Client: A proline on a helix, near an exposed strand edge, marks this site. The target is a fluoroacetyl-CoA-specific thioesterase-like domain-containing protein from Bacillota.

Its sequence: MTLDIGLSFEKEITVNETNIASRFEEGLPDVFSTPDMIQEMESASYRLLKETLPENQTSVGTHVNVSHDKSLRVGQVVHVKAVVIDIDRKKVTFSVTATSDEDIVGRGTHSRFIIDKE

The starting 68-residue minibinder: MSKEEFEELKKKLLEAWARLMAKRFAFGADEVVLKNKEFEFSDDGVTGTFDFEYKVGDETYSISITLS

In silico complex, binder last:
């Protein structure tokens, strides 16, 4: 697998009591939380790079700009996809989306910087 | 809840979430420091932008997180 624009990684998450918003603040609903959605988007982006970078390299996050557009309840399934949209030397930018039943749950961009492991 | 009360709650939640995510994104970092926060208000809601610095070994990195 070669790192290039258009390369993608997908993963599937089920909304459950470990990833709902009500865990963070009284009064928030029992719906898929924004931080957990973004964590899965980051994970997809990280793993995409992990599968293409040599073992002596890894990446760190440098930018996130994401909206959370739809509430999902416990039991619903979320498909998270990261797609490489730009490569500038060691900076890789992804389009990240979360969907459920073909509806957009959240979307935005995430950037990672490739670094050498020491 | 008034509009002002909702906006203040949203600002607090966005910052708390940004801090959590910065710690997750700064995997392996010793400390994550918030350097700047800005809020934008619109008919669509509240957008927060949060700039953090973190160190991995001797190297300093930055991450900007925008949530809405």
């Amino acid at each position: 697998m070669t790192l290039d624009i258009g390369l993608s990684f997908e993963k599937e998450i089920t909304v459950n009591e470990t990833n709902i918003a009500s865990r963070f603040e009284e009064g928030l609903p029992d719906v898929f939380s924004t931080p957990d959605m973004i964590q899965e988007m980051e994970s997809a982006s990280y793993r995409l790079l992990k599968e293409t970078l040599p073992e002596n390299q890894t990446s760190v996050g440098t930018h996130v700009n994401v909206s959370h557009d739809k509430s999902l309840r416990v039991g619903q399934v979320v498909h998270v996809k990261a797609v490489v949209i730009d490569i500038d030397r060691k900076k890789v930018t992804f389009s990240v989306t979360a969907t459920s039943d073909e509806d957009i749950v959240g979307r935005g961009t995430h950037s990672r910087f490739i670094i050498d492991k020491e | 809840m008034s509009k002002e009360e909702f906006e203040e709650l949203k600002k607090k939640l966005l910052e708390a979430w940004a801090r959590l995510m910065a710690k997750r994104f700064a995997f392996g970092a010793d400390e994550v420091v918030l350097k700047n926060k800005e809020f934008e208000f619109s008919d669509d809601g509240v957008t927060g932008t949060f700039d953090f610095e973190y160190k991995v070994g001797d190297e300093t990195y930055s991450i900007s997180i925008t949530l809405s």

Consultant: That proline is target P35. Every structure and effect on binding here is computed, not measured. Each candidate is compared with the parent, the best design so far.

Client: Binder T66, in strand 3, makes backbone hydrogen bonds with target V64 and V66 and touches N65. Is T66I deleterious to binding?

Consultant: No, it is predicted to be advantageous, and it is kept. Those contacts persist, while binder F25 trades target I38 for H110. Isoleucine suits a strand and may give target N65 more surface to rest against.

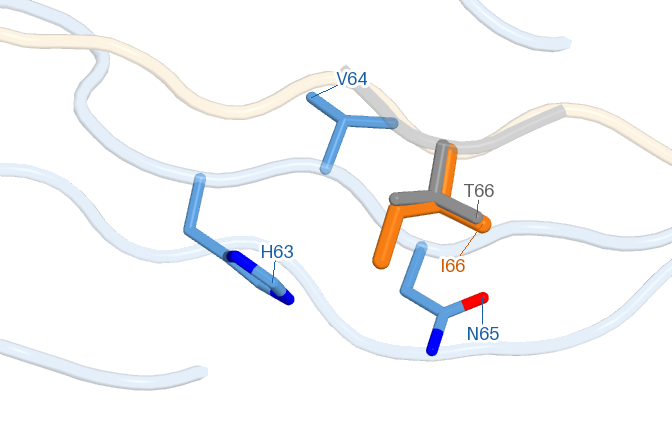
T66I beside target H63, V64 and N65, with the old side chain gray, the new one orange and target residues blue. Each close-up shows one of several predicted models, with close polar atoms joined by dashes; the text follows the consensus of the predictions, so the two can differ.

Client: Binder W17 lies against target T34 and P35, binder F25 against E42, V64 and H110, and binder I65 against V64. Do W17K, F25K and I65L improve complementarity?

Consultant: No, predicted binding worsens greatly, so the parent stays. The candidate cannot be placed reliably. Swapping two aromatic rings for charges probably strips away hydrophobic packing, though no single edit can be blamed.

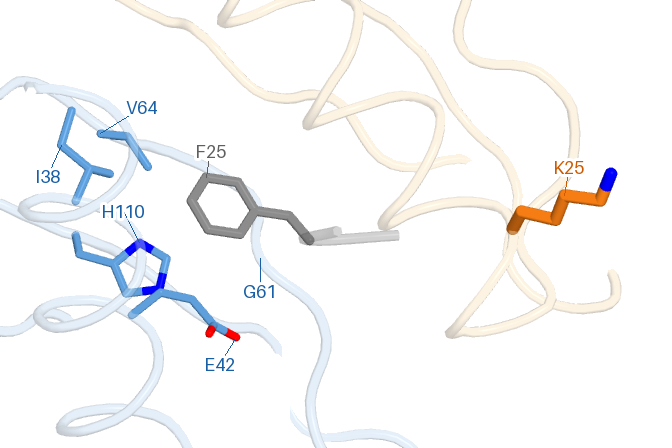
F25K laid onto the parent's pose, near target I38, E42, V64 and H110.

Client: Binder L13, in helix 1, touches target L28. Is L13V harmful or helpful?

Consultant: Neither; it is modelled as roughly neutral and is not adopted. The shorter valine loses that contact, while binder L20 gains target P35. The lost contact may be minor, or compensated.

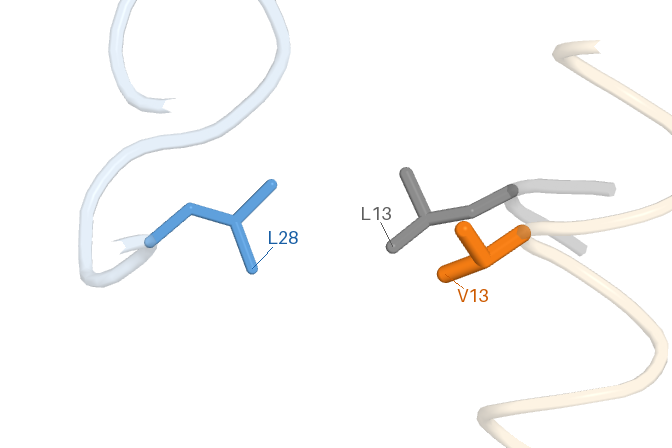
L13V beside target L28.

Client: Binder A16, in helix 1, has no lasting target contact, and I63, in strand 3, meets target G61 and T62. Is the candidate with A16L and I63L a stronger binder than the parent?

Consultant: Yes, it is predicted to be stronger, and both edits carry forward. Binder L16 still has no steady partner, and L63 retains only target T62. The contacts do not explain the gain.

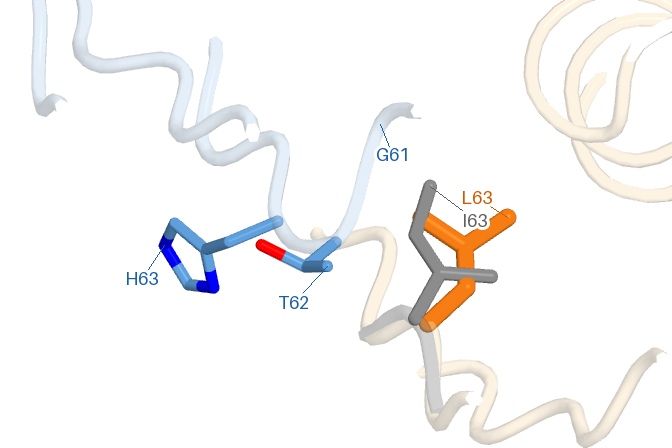
I63L beside target G61, T62 and H63.

Client: Binder S64 pairs its backbone with target T62 and V64. Is S64T deleterious?

Consultant: No, it is computed to be neutral, and the parent stands. Threonine keeps the pairing and also touches target H63, apparently too modest an addition to matter.

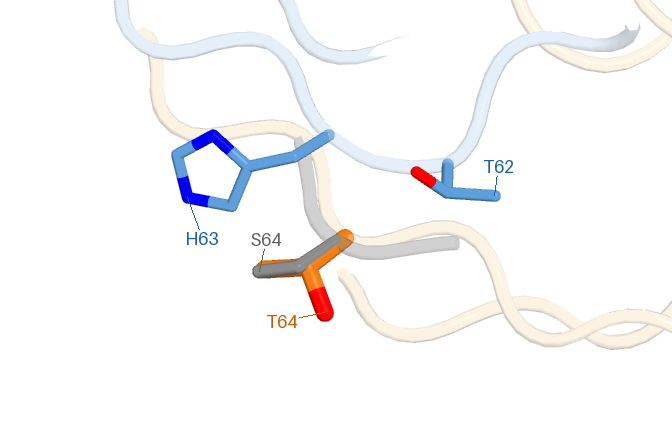
S64T beside target T62 and H63.

Client: Binder F27, in a loop, rests on target V60. Does F27Q improve the fit?

Consultant: No, predicted binding is essentially unchanged, so F27 stays. Glutamine gives up the contact, while binder R24 gains a hydrogen bond to the backbone of target P35. The ring seems dispensable.

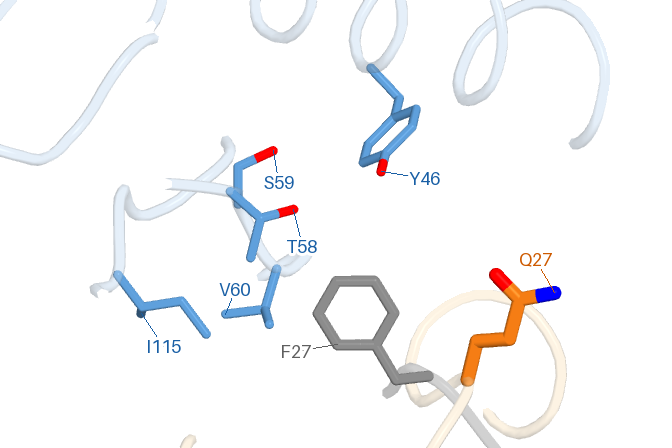
F27Q near target Y46, V60 and I115.

Client: Binder W17 covers target T34 and P35, binder F25 meets E42, V64 and H110, and binder I66 lies along V64 to V66. Are W17D, F25I and I66T together harmful or helpful?

Consultant: Harmful in the prediction, and the candidate is dropped. Binder D17 and T66 keep the old partners, while I25 touches target G61 instead. Binder L13 loses target L28, and binder Y54 loses target V60. A charge against proline, or undoing T66I, could be costly, but the effects cannot be separated here.

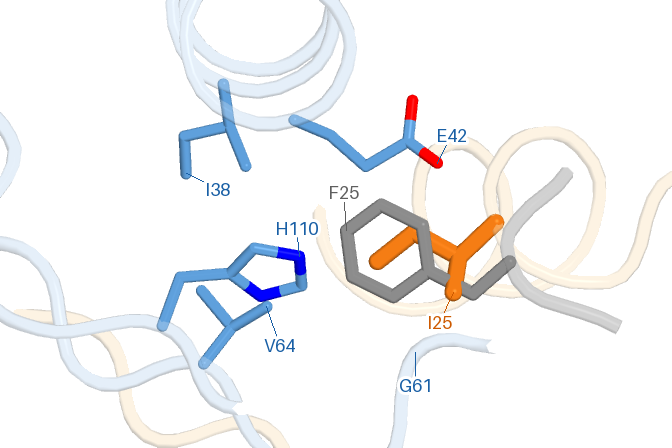
F25I among target I38, E42, G61, V64 and H110.

Client: Binder S62, in strand 3, only grazes target G61 and T62. Does S62N make a stronger binder?

Consultant: No, the two are expected to be equivalent, so serine stays. Asparagine is just as peripheral, which probably explains the indifference.

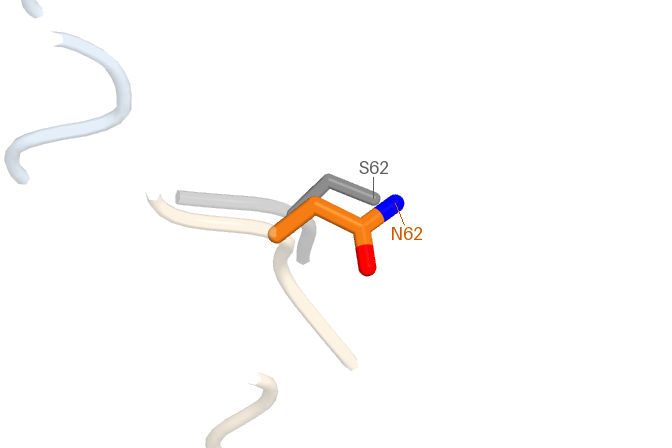
S62N, with no target residue near enough to draw.

Client: Binder L20 touches target F24, binder F25 meets E42, V64 and H110, and binder S68 pairs its backbone with V66 and H68. Are L20H, F25Y and S68F deleterious?

Consultant: Yes, severely so by prediction, and none is kept. No dependable binding pose emerges. Polar groups on the helix's hydrophobic face or bulk at the strand's end might be responsible.

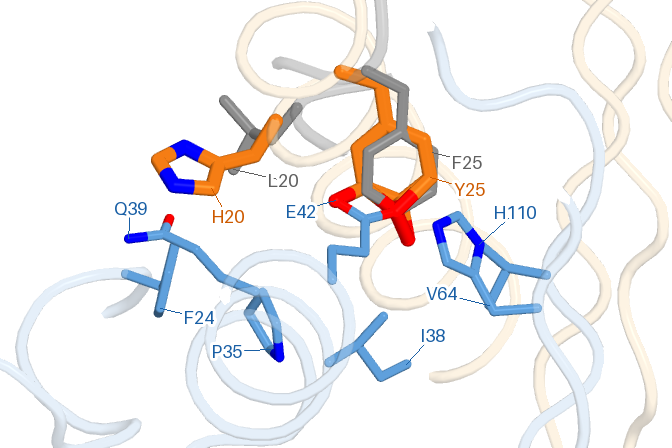
F25Y and L20H near target F24, P35, I38, E42, V64 and H110.

Client: With binder F25 against those same residues, does F25Y alone improve complementarity?

Consultant: No, predicted binding worsens, and the parent holds. Tyrosine still meets target E42, V64 and H110. Its hydroxyl is the only difference, and may be crowded or shielded from water without a good hydrogen bond in return.

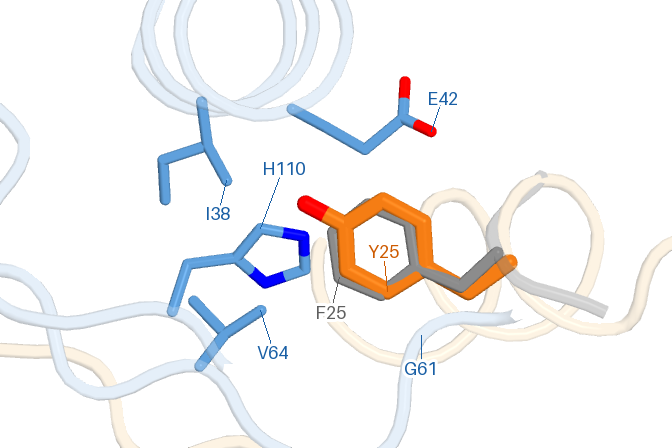
F25Y among target I38, E42, G61, V64 and H110.

Client: Binder I66 pairs with target V64 and V66 and leans on N65. Is I66T alone harmful or helpful?

Consultant: Harmful, as modelled, so isoleucine stays. Threonine has the same partners and backbone bonds. Both residues branch at the beta carbon, so isoleucine's advantage probably comes from its larger nonpolar surface.

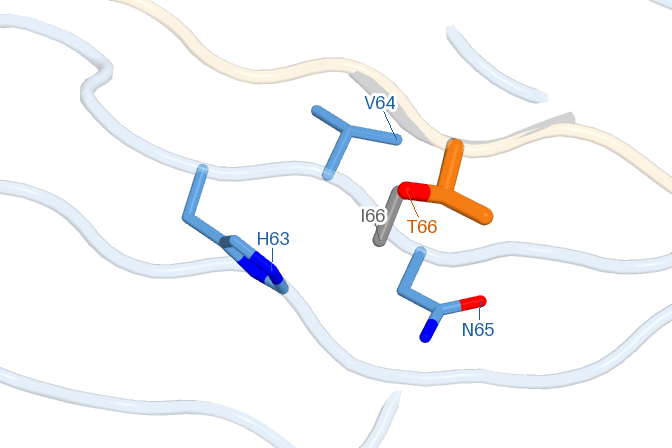
I66T beside target H63, V64 and N65.

Client: Binder L20, in helix 1, rests on target F24. Is the L20I candidate stronger than the parent?

Consultant: Yes, it is predicted to bind more strongly, and it becomes the parent. I20 touches both target F24 and P35. Binder W17 gains target A21 and L28, and binder R24 hydrogen-bonds to the P35 backbone. Moving the side chain's branch point may seat the helix more snugly.

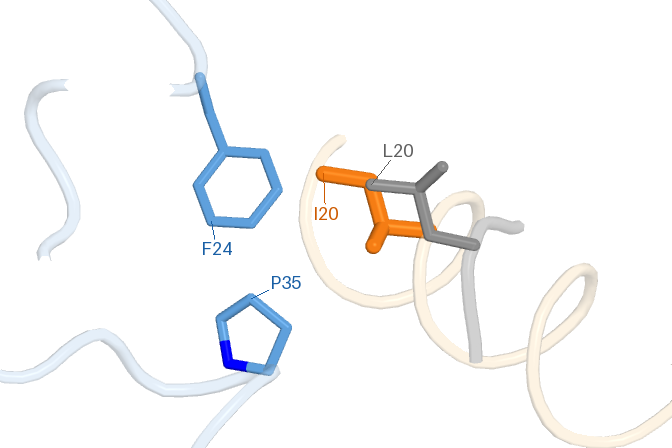
L20I beside target F24 and P35.

Client: Binder F25 now contacts target I38, E42, V64 and H110. Is F25I alone deleterious?

Consultant: No, it is computed to be advantageous, and it carries forward. I25 touches just target G61, while binder I65 gains target V64. A compact nonpolar residue may let the neighboring strand settle better than either ring does. This suggests that the earlier loss with F25I comes from W17D or I66T, although the parent differs.

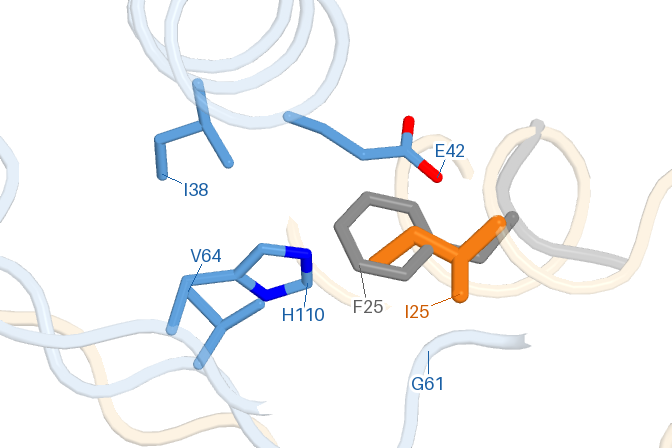
F25I near target I38, E42, G61, V64 and H110.

Client: Binder I25 touches target G61, and binder I66 runs beside V64 to V66. Do I25E and I66W improve the fit?

Consultant: No, modelled binding worsens, and both are discarded. E25 has no lasting contact, W66 keeps the strand contacts, and the binder shifts. Its M1 reaches target P29 and its F6 reaches H68 and D69, while its L13, W17 and M21 lose target L28, T34 and P35, respectively. Negative charge near target E42 or tryptophan's bulk could be displacing the helix.

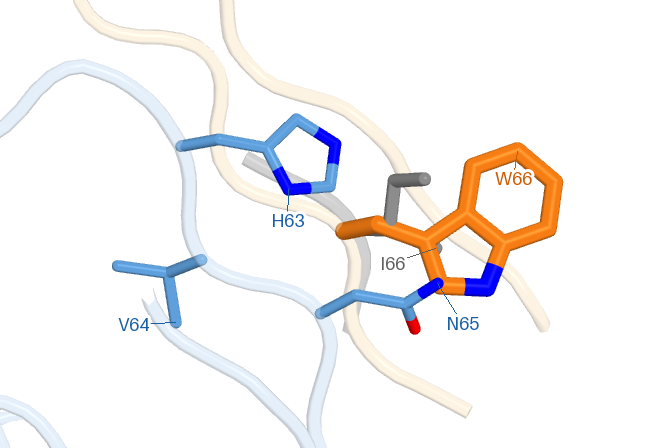
I66W beside target H63, V64 and N65.

Client: Binder M21 touches target P35 and I38, binder G57 sits in a loop without a steady partner, and binder S64 pairs with target T62 and V64. Are M21L, G57R and S64T harmful or helpful?

Consultant: Helpful, by prediction, and all three are kept. L21 holds methionine's contacts, R57 hydrogen-bonds to the backbone of target K117, and T64 adds target H63 to its pairing. Since S64T alone is neutral in an earlier parent, the new bond or leucine's lower flexibility may matter more, but neither is isolated.

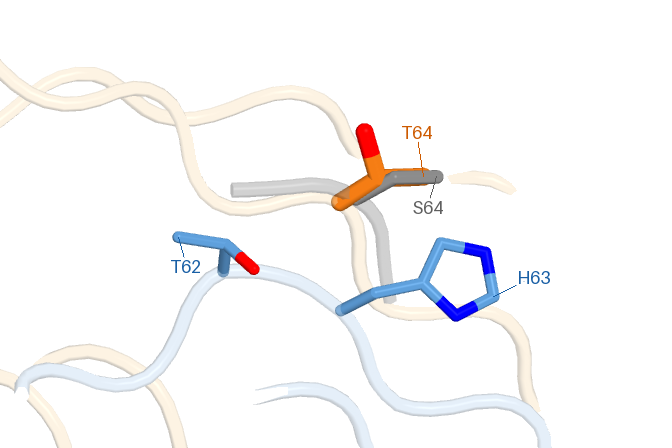
S64T next to target T62 and H63.

Client: Binder E38, in strand 1, makes no regular contact with the target. Is the E38S candidate stronger?

Consultant: No, its predicted binding is equivalent, and the parent stays. Serine finds no partner either, so the position probably lies outside the interface.

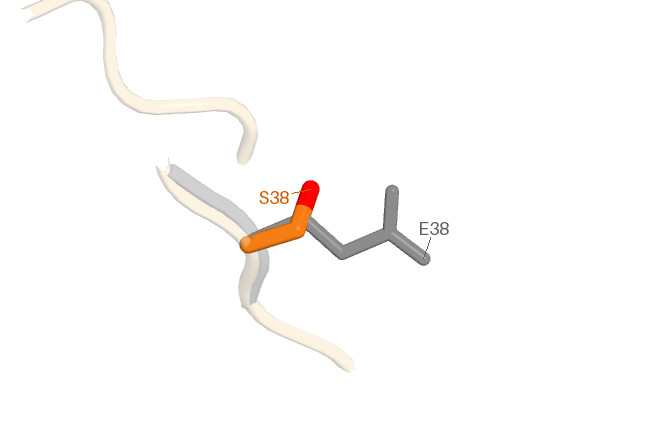
E38S, with no target residue close enough to show.

Client: Which design comes out best overall?

Consultant: The one carrying A16L, L20I, M21L, F25I, G57R, I63L, S64T and T66I. It is predicted to bind far better than the start, with a confidently modelled interface.

Its sequence: MSKEEFEELKKKLLELWARILAKRIAFGADEVVLKNKEFEFSDDGVTGTFDFEYKVRDETYSLTIILS

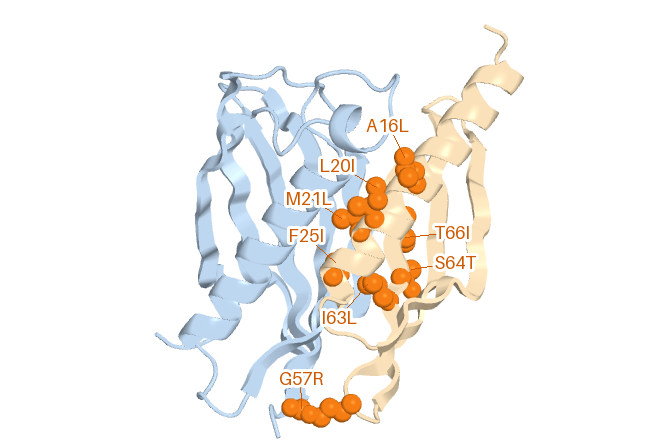
The final complex, with the target pale blue, the binder pale orange and side chains that differ from the start as orange spheres.

Client: What does this target want from a binder?

Consultant: The predictions favor a hydrophobic helix face around target P35, alongside a strand paired with target T62 to H68. On the helix, binder W17, I20 and L21 cover the proline and nearby F24, L28 and I38, while binder R24 hydrogen-bonds to target Q39. Isoleucine is favored over leucine at binder position 20, and over phenylalanine at 25.

On the strand, binder positions 64, 66 and 68 supply backbone hydrogen bonds, with isoleucine preferred to threonine at 66. Binder Y61, L63 and I65 add hydrophobic packing, and Y54 and R57 bond to the target's backbone. Single edits tried at binder positions 13, 27, 38, 62 and 64 matter little.

The predictions disfavor tyrosine at 25. Less certainly, because these edits come only in combinations, they also argue against charges at 17 or 25, histidine at 20, and bulky aromatics at 66 or 68.